# Minibinder variants against a Corynebacterium BFN domain-containing protein

The starting design is a 69-residue, three-helix minibinder that rests against a BFN domain-containing protein from Corynebacterium. Every structure and outcome here is a computed prediction, with no experimental measurement behind it.

Target sequence: MTFIPVEYHGVHTTGPEQFACVVLRWAEQKRILPIWLSPLAAAELEIRDKGYSPRRPGSHELLAETLTRLTSGVSGINIVSHYEGVFIASIVLNDGQEIDARASDAVILARMFEMDIHVDEDVLLQASVFVSDEDLADYLQVQVKGATVTEGDSSASGDAQADKDFEEMMRSLGMSEEDLFGRGAGPGDGDGPGDSDDGSEDVDGDDRGSGDDGDSRD

Starting binder sequence: ERPDYRPRAEEIILRNGKSREFLREIKEKSKLPGGQIRLSIKDSLALFRFMIRVRKAAKEEEERERRAS

This is the structural model for those sequences.
Amino acid sequence: MTFIPVEYHGVHTTGPEQFACVVLRWAEQKRILPIWLSPLAAAELEIRDKGYSPRRPGSHELLAETLTRLTSGVSGINIVSHYEGVFIASIVLNDGQEIDARASDAVILARMFEMDIHVDEDVLLQASVFVSDEDLADYLQVQVKGATVTEGDSSASGDAQADKDFEEMMRSLGMSEEDLFGRGAGPGDGDGPGDSDDGSEDVDGDDRGSGDDGDSRD
Amino acid sequence: ERPDYRPRAEEIILRNGKSREFLREIKEKSKLPGGQIRLSIKDSLALFRFMIRVRKAAKEEEERERRAS
């Protein structure tokens, strides 16, 4: 089992339901592991990321104190598997004991202890997606040191599979990308399923979906 | 200038009927076991790509509006 250190890049939300994920980055491979959180877990991270400190310790502060004072101390925080829809974590103590944990609590504790999170390489390979440095900066507000800003250079390293999986899911639901985002009602938009025409990245789909997006009006 | 212009484009995209249908389907599939939303790996990555694509579309719409003004 090989554990890879990942970068913590905050909590990101989407939709009126306010789905929230923590973004963990495998920097060497430029991949993002998203972990979708309950509203409470997301709030716990967001408050701490903003530096807000309530006057009384909460459950995580009590847990951190207990781990520090009443155990051998924490030596590692690992995400070890994905099982039945959730990520499983392990808190490793200095005496070699391991404590089973929810991934949300493991991330919160890692932030409180200022420790890196490590992720099993197999989990990263299966559950992460490539995100270019440009897209990190533009859409996740993450600046990476030494980032190469190359316009139009999307790595061919596997995002094509994630795009294909997304398009297959949309097709199974009877929805197209144009239906969700664009107004591709125009006949000259290169309609329909031509999304497989790219070599590795679907940025060309912008043109196909750039029609009128008034489909929500009705 | 009004700092709320950028959220407005994204809100419009997120509130359209097809975006809402997709998010509702994700919500129906997910369960809240405490701490995490229960999602398959496929659905987790789909929701993440949805978030990125919404942000990309919102940025493109804002740029189009600036060029038209």

Binder helix 3 supplies much of the interface. Its Leu45 and Phe48 sit against target Pro34 and Val129, while its Phe50 and Val54 meet target Phe181. The preceding binder loop forms backbone hydrogen bonds with target Trp36, Ser38 and Gly85, and helix 2 touches target Phe19 and a cluster of methionines.

Each variant is built on the template, meaning the best design so far, and compared with it. All substitutions are in the binder.

## Helix 3 and the approach from helix 2

The variant with Arg49 to Leu and Glu62 to Tyr is predicted to bind more strongly than the start. Arg49 forms salt bridges with target Asp159 and Asp163 and touches Ala162 and Phe166. Leucine keeps only the Phe166 contact, a reasonable pairing of aliphatic chain and aromatic ring. Position 62 has no lasting contact either way. The binder also shifts, and its Arg2 gains a salt bridge to target Asp138. Neither substitution can be credited alone, and both enter the template.

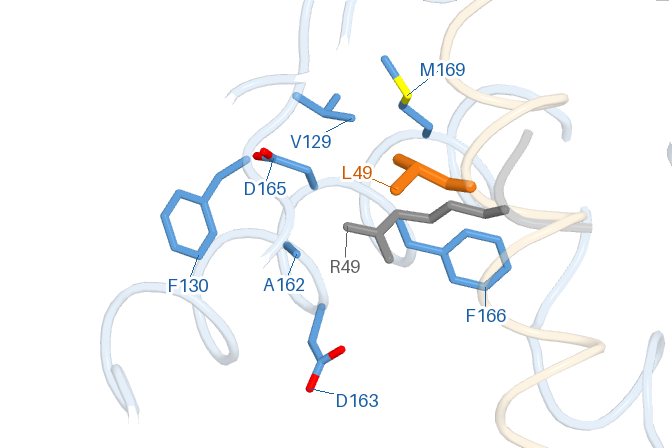
Arg49 to Leu near target Ala162, Asp163 and Phe166, with the old side chain gray, the new one orange and target residues blue. Dashes in these pictures mark polar contacts in a single prediction; the text goes by what most predictions agree on, which may be fewer bonds.

With Lys29 to Tyr and Arg38 to Lys, predicted binding matches the template, which is kept. Position 29 stays out of contact. In the loop, lysine loses the arginine's hydrogen bond to the backbone of target Glu84 but still lies along Gly85 and Val86. New hydrogen bonds from binder Glu10 to target Thr14 and Gly15 may compensate.

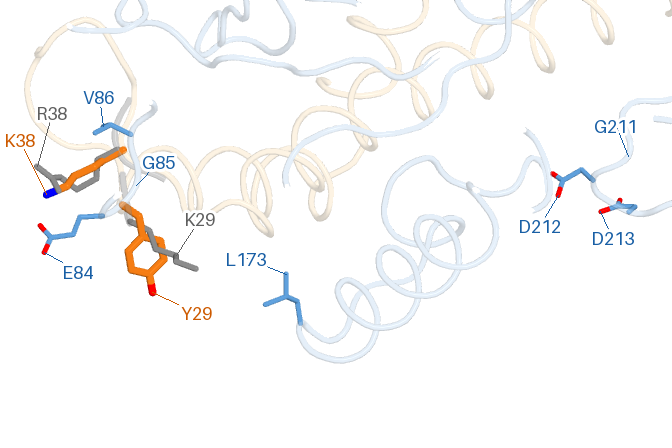
Arg38 to Lys and Lys29 to Tyr, with target Glu84, Gly85, Val86 and Leu173.

For Leu23 to Ile, Arg24 to Met and Ser30 to Asp, modelled binding deteriorates, and the set is dropped. Leu23 rests against target Glu17 and Phe19, whereas isoleucine, in a shifted pose, only grazes Leu180. Met24 brushes target Met175, and position 30 has no steady partner. Lost packing against target Phe19 is a plausible cause, although aspartate is also a poor helix former.

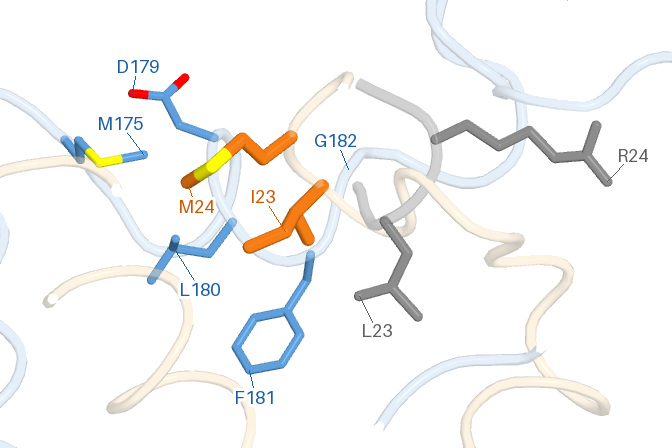
Leu23 to Ile and Arg24 to Met near target Met175 and Leu180, with the old binder overlaid on the new pose.

## The binder loop and the surrounding helices

Given Arg15 to Met, Leu39 to Pro and Glu61 to Lys, the variant is expected to fall short of the template and is set aside. Pro39 still touches target Trp36 but loses the leucine's backbone hydrogen bonds to target His82 and Gly85. Proline has no amide hydrogen and restricts the backbone, so it probably disrupts this pairing. Position 15 also loses contact with target Gly190, while position 61 has none to lose.

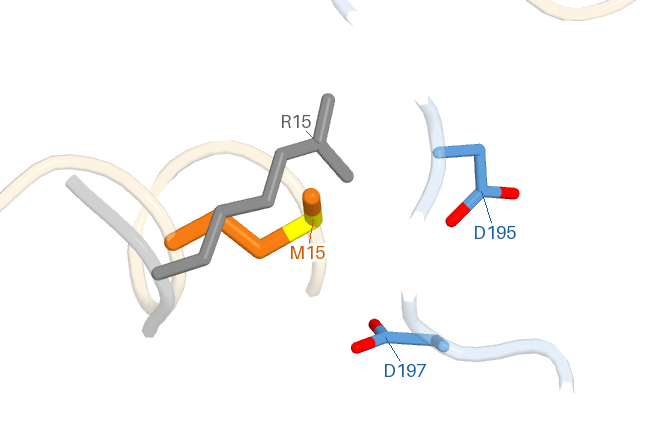
Arg15 to Met with target Asp195 and Asp197, the old binder overlaid on the new pose.

Against the template, Lys29 to His with Leu49 to Met is computed to be equivalent and is not adopted. Methionine keeps the contact with target Phe166 and extends to Ala162 and Asp163, without evident benefit from the added reach. Position 29 again stays clear of the target.

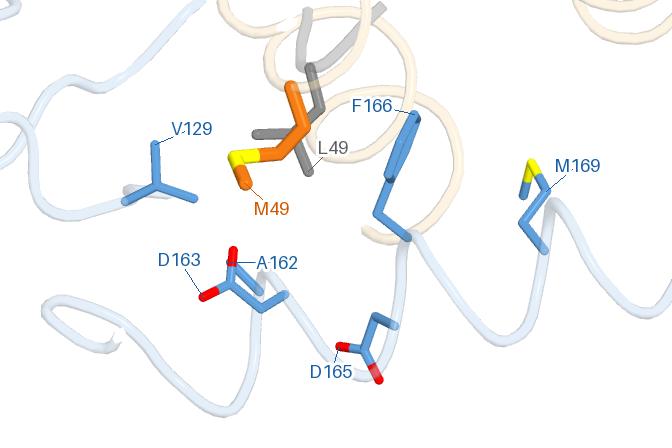
Leu49 to Met beside target Ala162, Asp163 and Phe166.

The variant with Gly35 to Ser, Ile37 to Val and Arg64 to Asn is predicted to bind about as strongly as the template, which stays. Ser35 adds a hydrogen bond to target Ser104 and contact with Arg102, while the shorter Val37 no longer reaches target Phe19. Both keep their backbone hydrogen bonds, which may explain the tolerance. Position 64 gives up only a glancing contact.

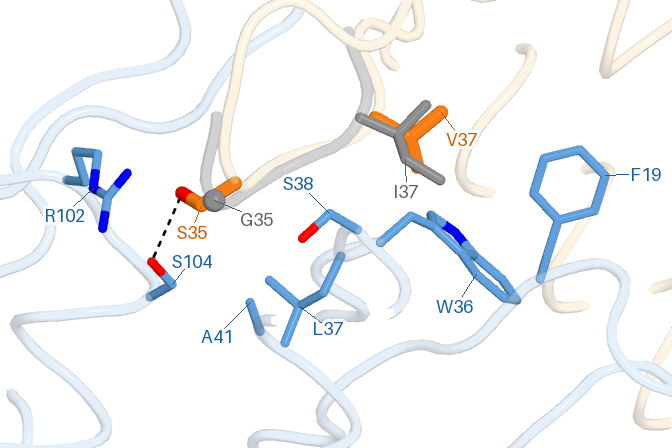
Ile37 to Val and Gly35 to Ser among target Phe19, Trp36, Ser38 and Ser104.

The set Leu23 to Met, Arg53 to Ala and Arg55 to Ser underperforms the template in the prediction and is discarded. Met23 still reaches target Phe19. Ala53 retains its aromatic neighbors but loses salt bridges to target Asp163 and Glu177. Ser55 loses the arginine's hydrogen bonds to the backbones of target Thr13 and Tyr139, presumably for lack of length. These polar losses may explain the decline, but their shares cannot be separated.

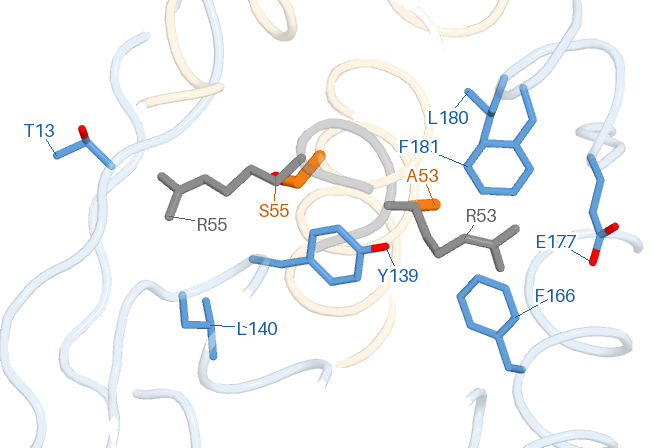
Arg53 to Ala and Arg55 to Ser, with target Thr13, Tyr139, Glu177 and Phe181.

With Ser19 to Ala, Glu25 to Ser and Leu49 to Arg, modelled binding holds steady, and the template stands. Ala19 cannot keep the serine's hydrogen bond to the backbone of target Leu180. Ser25 picks up target Leu173, and Arg49 recovers its salt bridge to target Asp163 while still touching Phe166. Arginine's return without a net cost cautions against crediting Leu49 alone for the first variant's gain.

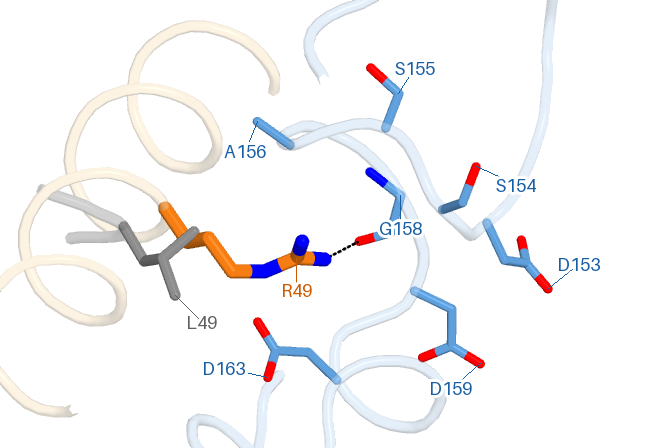
Leu49 to Arg near target Ala156, Asp159 and Asp163.

Given Glu25 to Ser, Gln36 to Gly and Ser44 to Asn, the variant is expected to surpass the template. Ser44 hydrogen-bonds to target Trp36 through both side chain and backbone. Asparagine keeps the backbone bond, adds one to the backbone of target Pro34, and lies against Trp36 and Phe87. Binder Gly36 gives up the glutamine's contacts with target Val86 and Phe87, and position 25 has no steady contact. As the pose shifts, Asn44 may take over from the glutamine beside target Phe87, though no variant tests it alone. All three substitutions join the template.

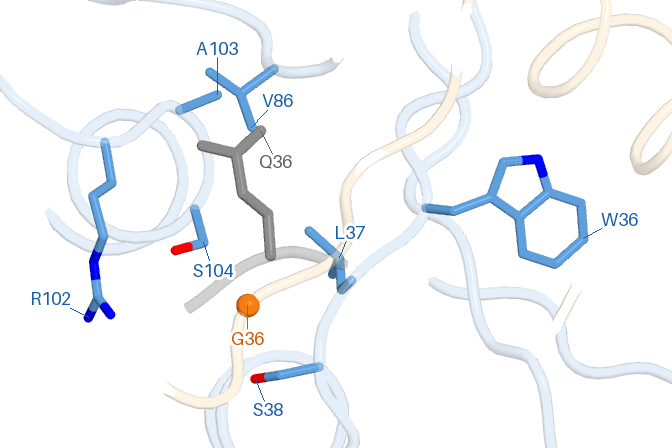
Binder Gln36 to Gly near target Trp36, Ser38, Val86 and Arg102.

## Target strands and the Phe181 surface

Compared with this template, Arg2 to Lys, Ile26 to Thr and Met51 to Leu together are computed to be equivalent and are not retained. Lys2 preserves the salt bridge to target Asp138, and Thr26 still meets target Phe19. Leu51 loses target His12 but keeps a nonpolar side chain against Thr14, so each position holds on to part of its role.

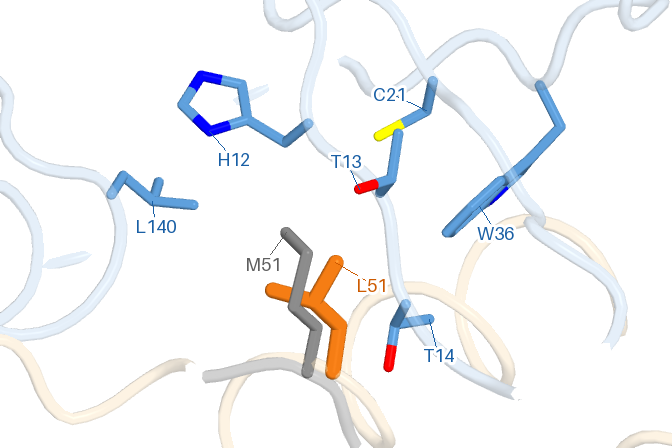
Met51 to Leu beside target His12, Thr14 and Trp36.

The variant with Lys18 to Ser, Arg24 to Lys and Ser40 to Ile is predicted to bind about as well as the template, which is unchanged. Ser18 loses target Met175 but remains against Asp179 and Leu180. Lys24 just reaches target Glu17, and Ile40, like the serine, only skims target His82 and Gly85. These side chains appear peripheral.

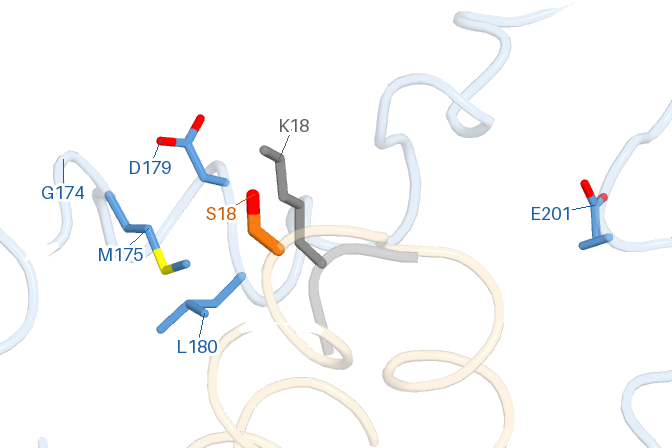
Lys18 to Ser near target Met175, Asp179 and Leu180.

The set Leu32 to Gly, Gly34 to Asp and Val54 to Ala matches the template in predicted binding and is left aside. Position 32 loses a faint contact with target Val86, and position 34 has no steady partner. Alanine at 54 still touches target Phe181, suggesting that a small nonpolar group suffices there.

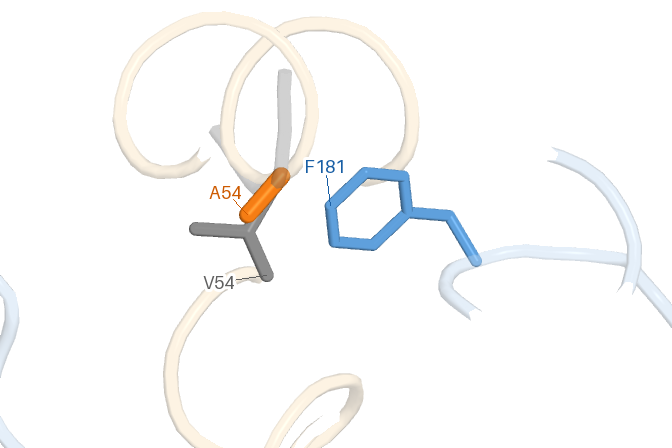
Val54 to Ala beside target Phe181.

For Ile37 to Trp, Arg53 to Leu and Ala57 to Ile, modelled binding stays level, so the template remains. Trp37 adds contact with target Phe19 and a hydrogen bond to the backbone of target Leu37. Leu53 trades the arginine's salt bridges and aromatic contacts for target Met170, Met175 and Ser176, while Ile57 adds target Glu177. The binder moves and its Ser19 loses a hydrogen bond, so gains and losses may cancel.

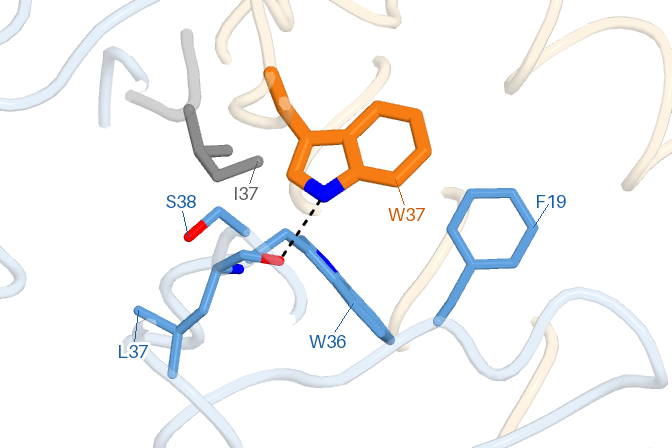
Ile37 to Trp against target Phe19, Trp36, Leu37 and Ser38.

Given Arg15 to Gly and Met51 to Gln, the variant is expected to fall far short of the template and is rejected. Gln51 loses target His12 and keeps Thr14, just as the tolerated leucine does, so those contacts do not explain the drop. A polar amide may be costly to bury where methionine or leucine fits. Position 15 has no steady contact before or after, but glycine could destabilize helix 1. The pose also shifts, and binder Lys59 loses its salt bridge to target Glu134.

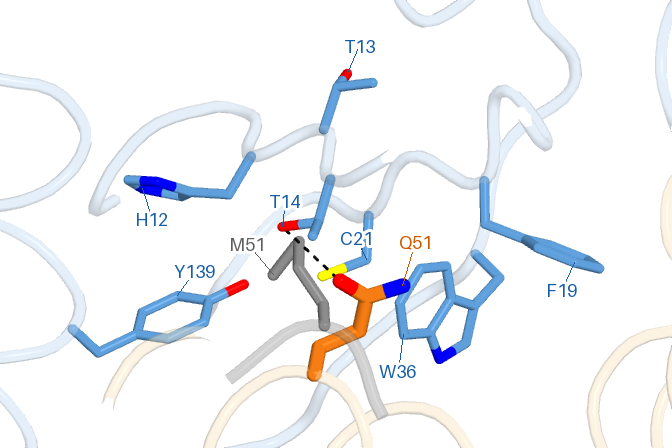
Met51 to Gln among target His12, Thr14, Phe19 and Trp36.

## The rim and the target's acidic helices

Relative to the template, Leu14 to Tyr with Arg64 to Gln is computed to be equivalent and is not carried forward. Tyr14 loses the leucine's contact with target Pro16, while Gln64 removes a positive charge near target Arg183. Both effects may be small, or they may offset each other.

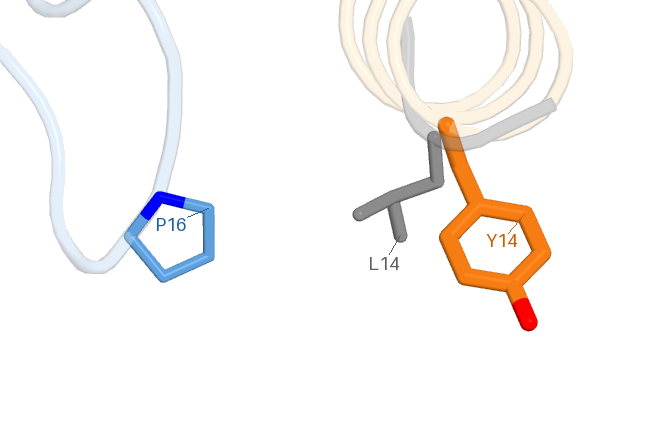
Leu14 to Tyr near target Pro16.

The variant with Arg24 to Lys and Ser25 to Tyr is predicted to bind about as strongly as the template and does not replace it. Position 24 makes no lasting contact. Tyrosine reaches target Leu173, which the template's serine does not, but the extra packing brings no clear advantage.

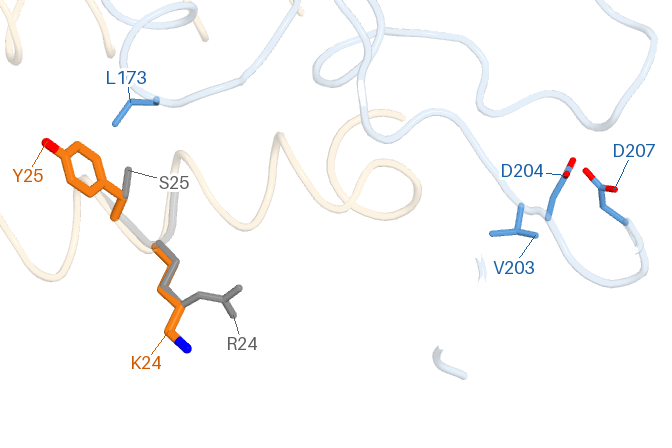
Arg24 to Lys and Ser25 to Tyr, with target Leu173, Val203 and Asp204.

Together, Gly17 to Phe, Ser40 to Thr and Lys59 to His match the template in the prediction and are not kept. Phe17 finds no partner, and position 40 remains marginal. His59 loses salt bridges to target Glu134 and Asp138 but hydrogen-bonds to Tyr139. New salt bridges from binder Arg53 and Lys56 may make up the difference.

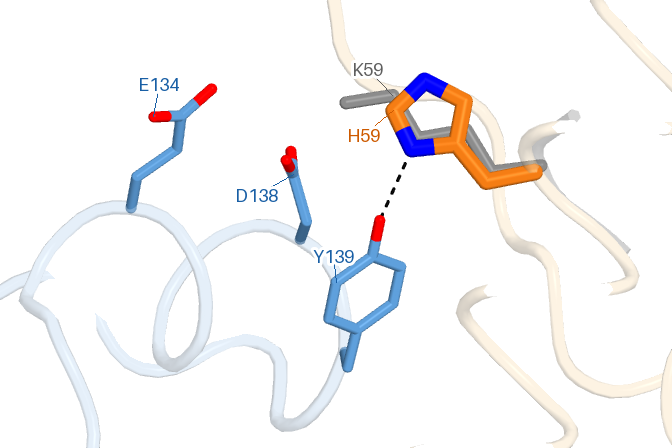
Lys59 to His beside target Glu134, Asp138 and Tyr139.

With Lys27 to Ala and Arg53 to Phe, modelled binding holds steady, leaving the template in place. Ala27 loses the lysine's bonds to target Glu17 but still touches Phe19. Phe53 gives up the arginine's salt bridges and lies against target Phe166, Met170 and Leu180. As with leucine at this position, nonpolar packing may stand in for charge pairing.

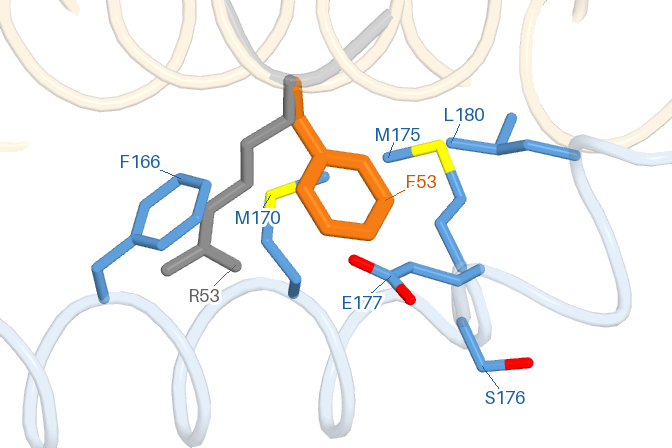
Arg53 to Phe among target Phe166, Met170, Glu177 and Leu180, with the old binder overlaid on the new pose.

## The whole interface

The best design of the series carries Glu25 to Ser, Gln36 to Gly, Ser44 to Asn, Arg49 to Leu and Glu62 to Tyr. It is predicted to bind far better than the start, and its interface is modelled with confidence.

Final binder sequence: ERPDYRPRAEEIILRNGKSREFLRSIKEKSKLPGGGIRLSIKDNLALFLFMIRVRKAAKEEYERERRAS

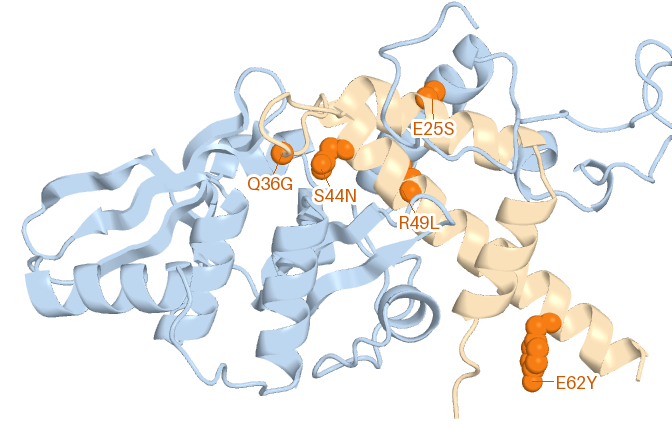
The final complex, with the target pale blue, the binder pale orange and side chains that differ from the start as orange spheres.

The predictions favor a largely nonpolar face on binder helix 3. Leu45, Leu47, Phe48 and Phe50 cover target Pro34, Trp36, Val129 and Phe181, although their importance is inferred from contacts, since none is varied. Binder position 51 accepts methionine or leucine, and position 49 accepts leucine, methionine or arginine against target Phe166. Position 53 appears to suit a large side chain, whether charged or hydrophobic.

Around that face, the predictions favor binder Asn44 in combination with Gly36 and Ser25, a backbone at position 39 able to pair with target Gly85, Leu23 against target Phe19, and Arg55 reaching the target backbone. Added bulk at binder positions 17, 25, 29 and 40 shows no clear benefit.

Because every variant combines substitutions, the warnings are tentative. The predictions disfavor sets that replace binder Leu23, put proline at 39, or shorten Arg53 and Arg55 together. Above all, they disfavor glycine at 15 combined with a polar glutamine at 51.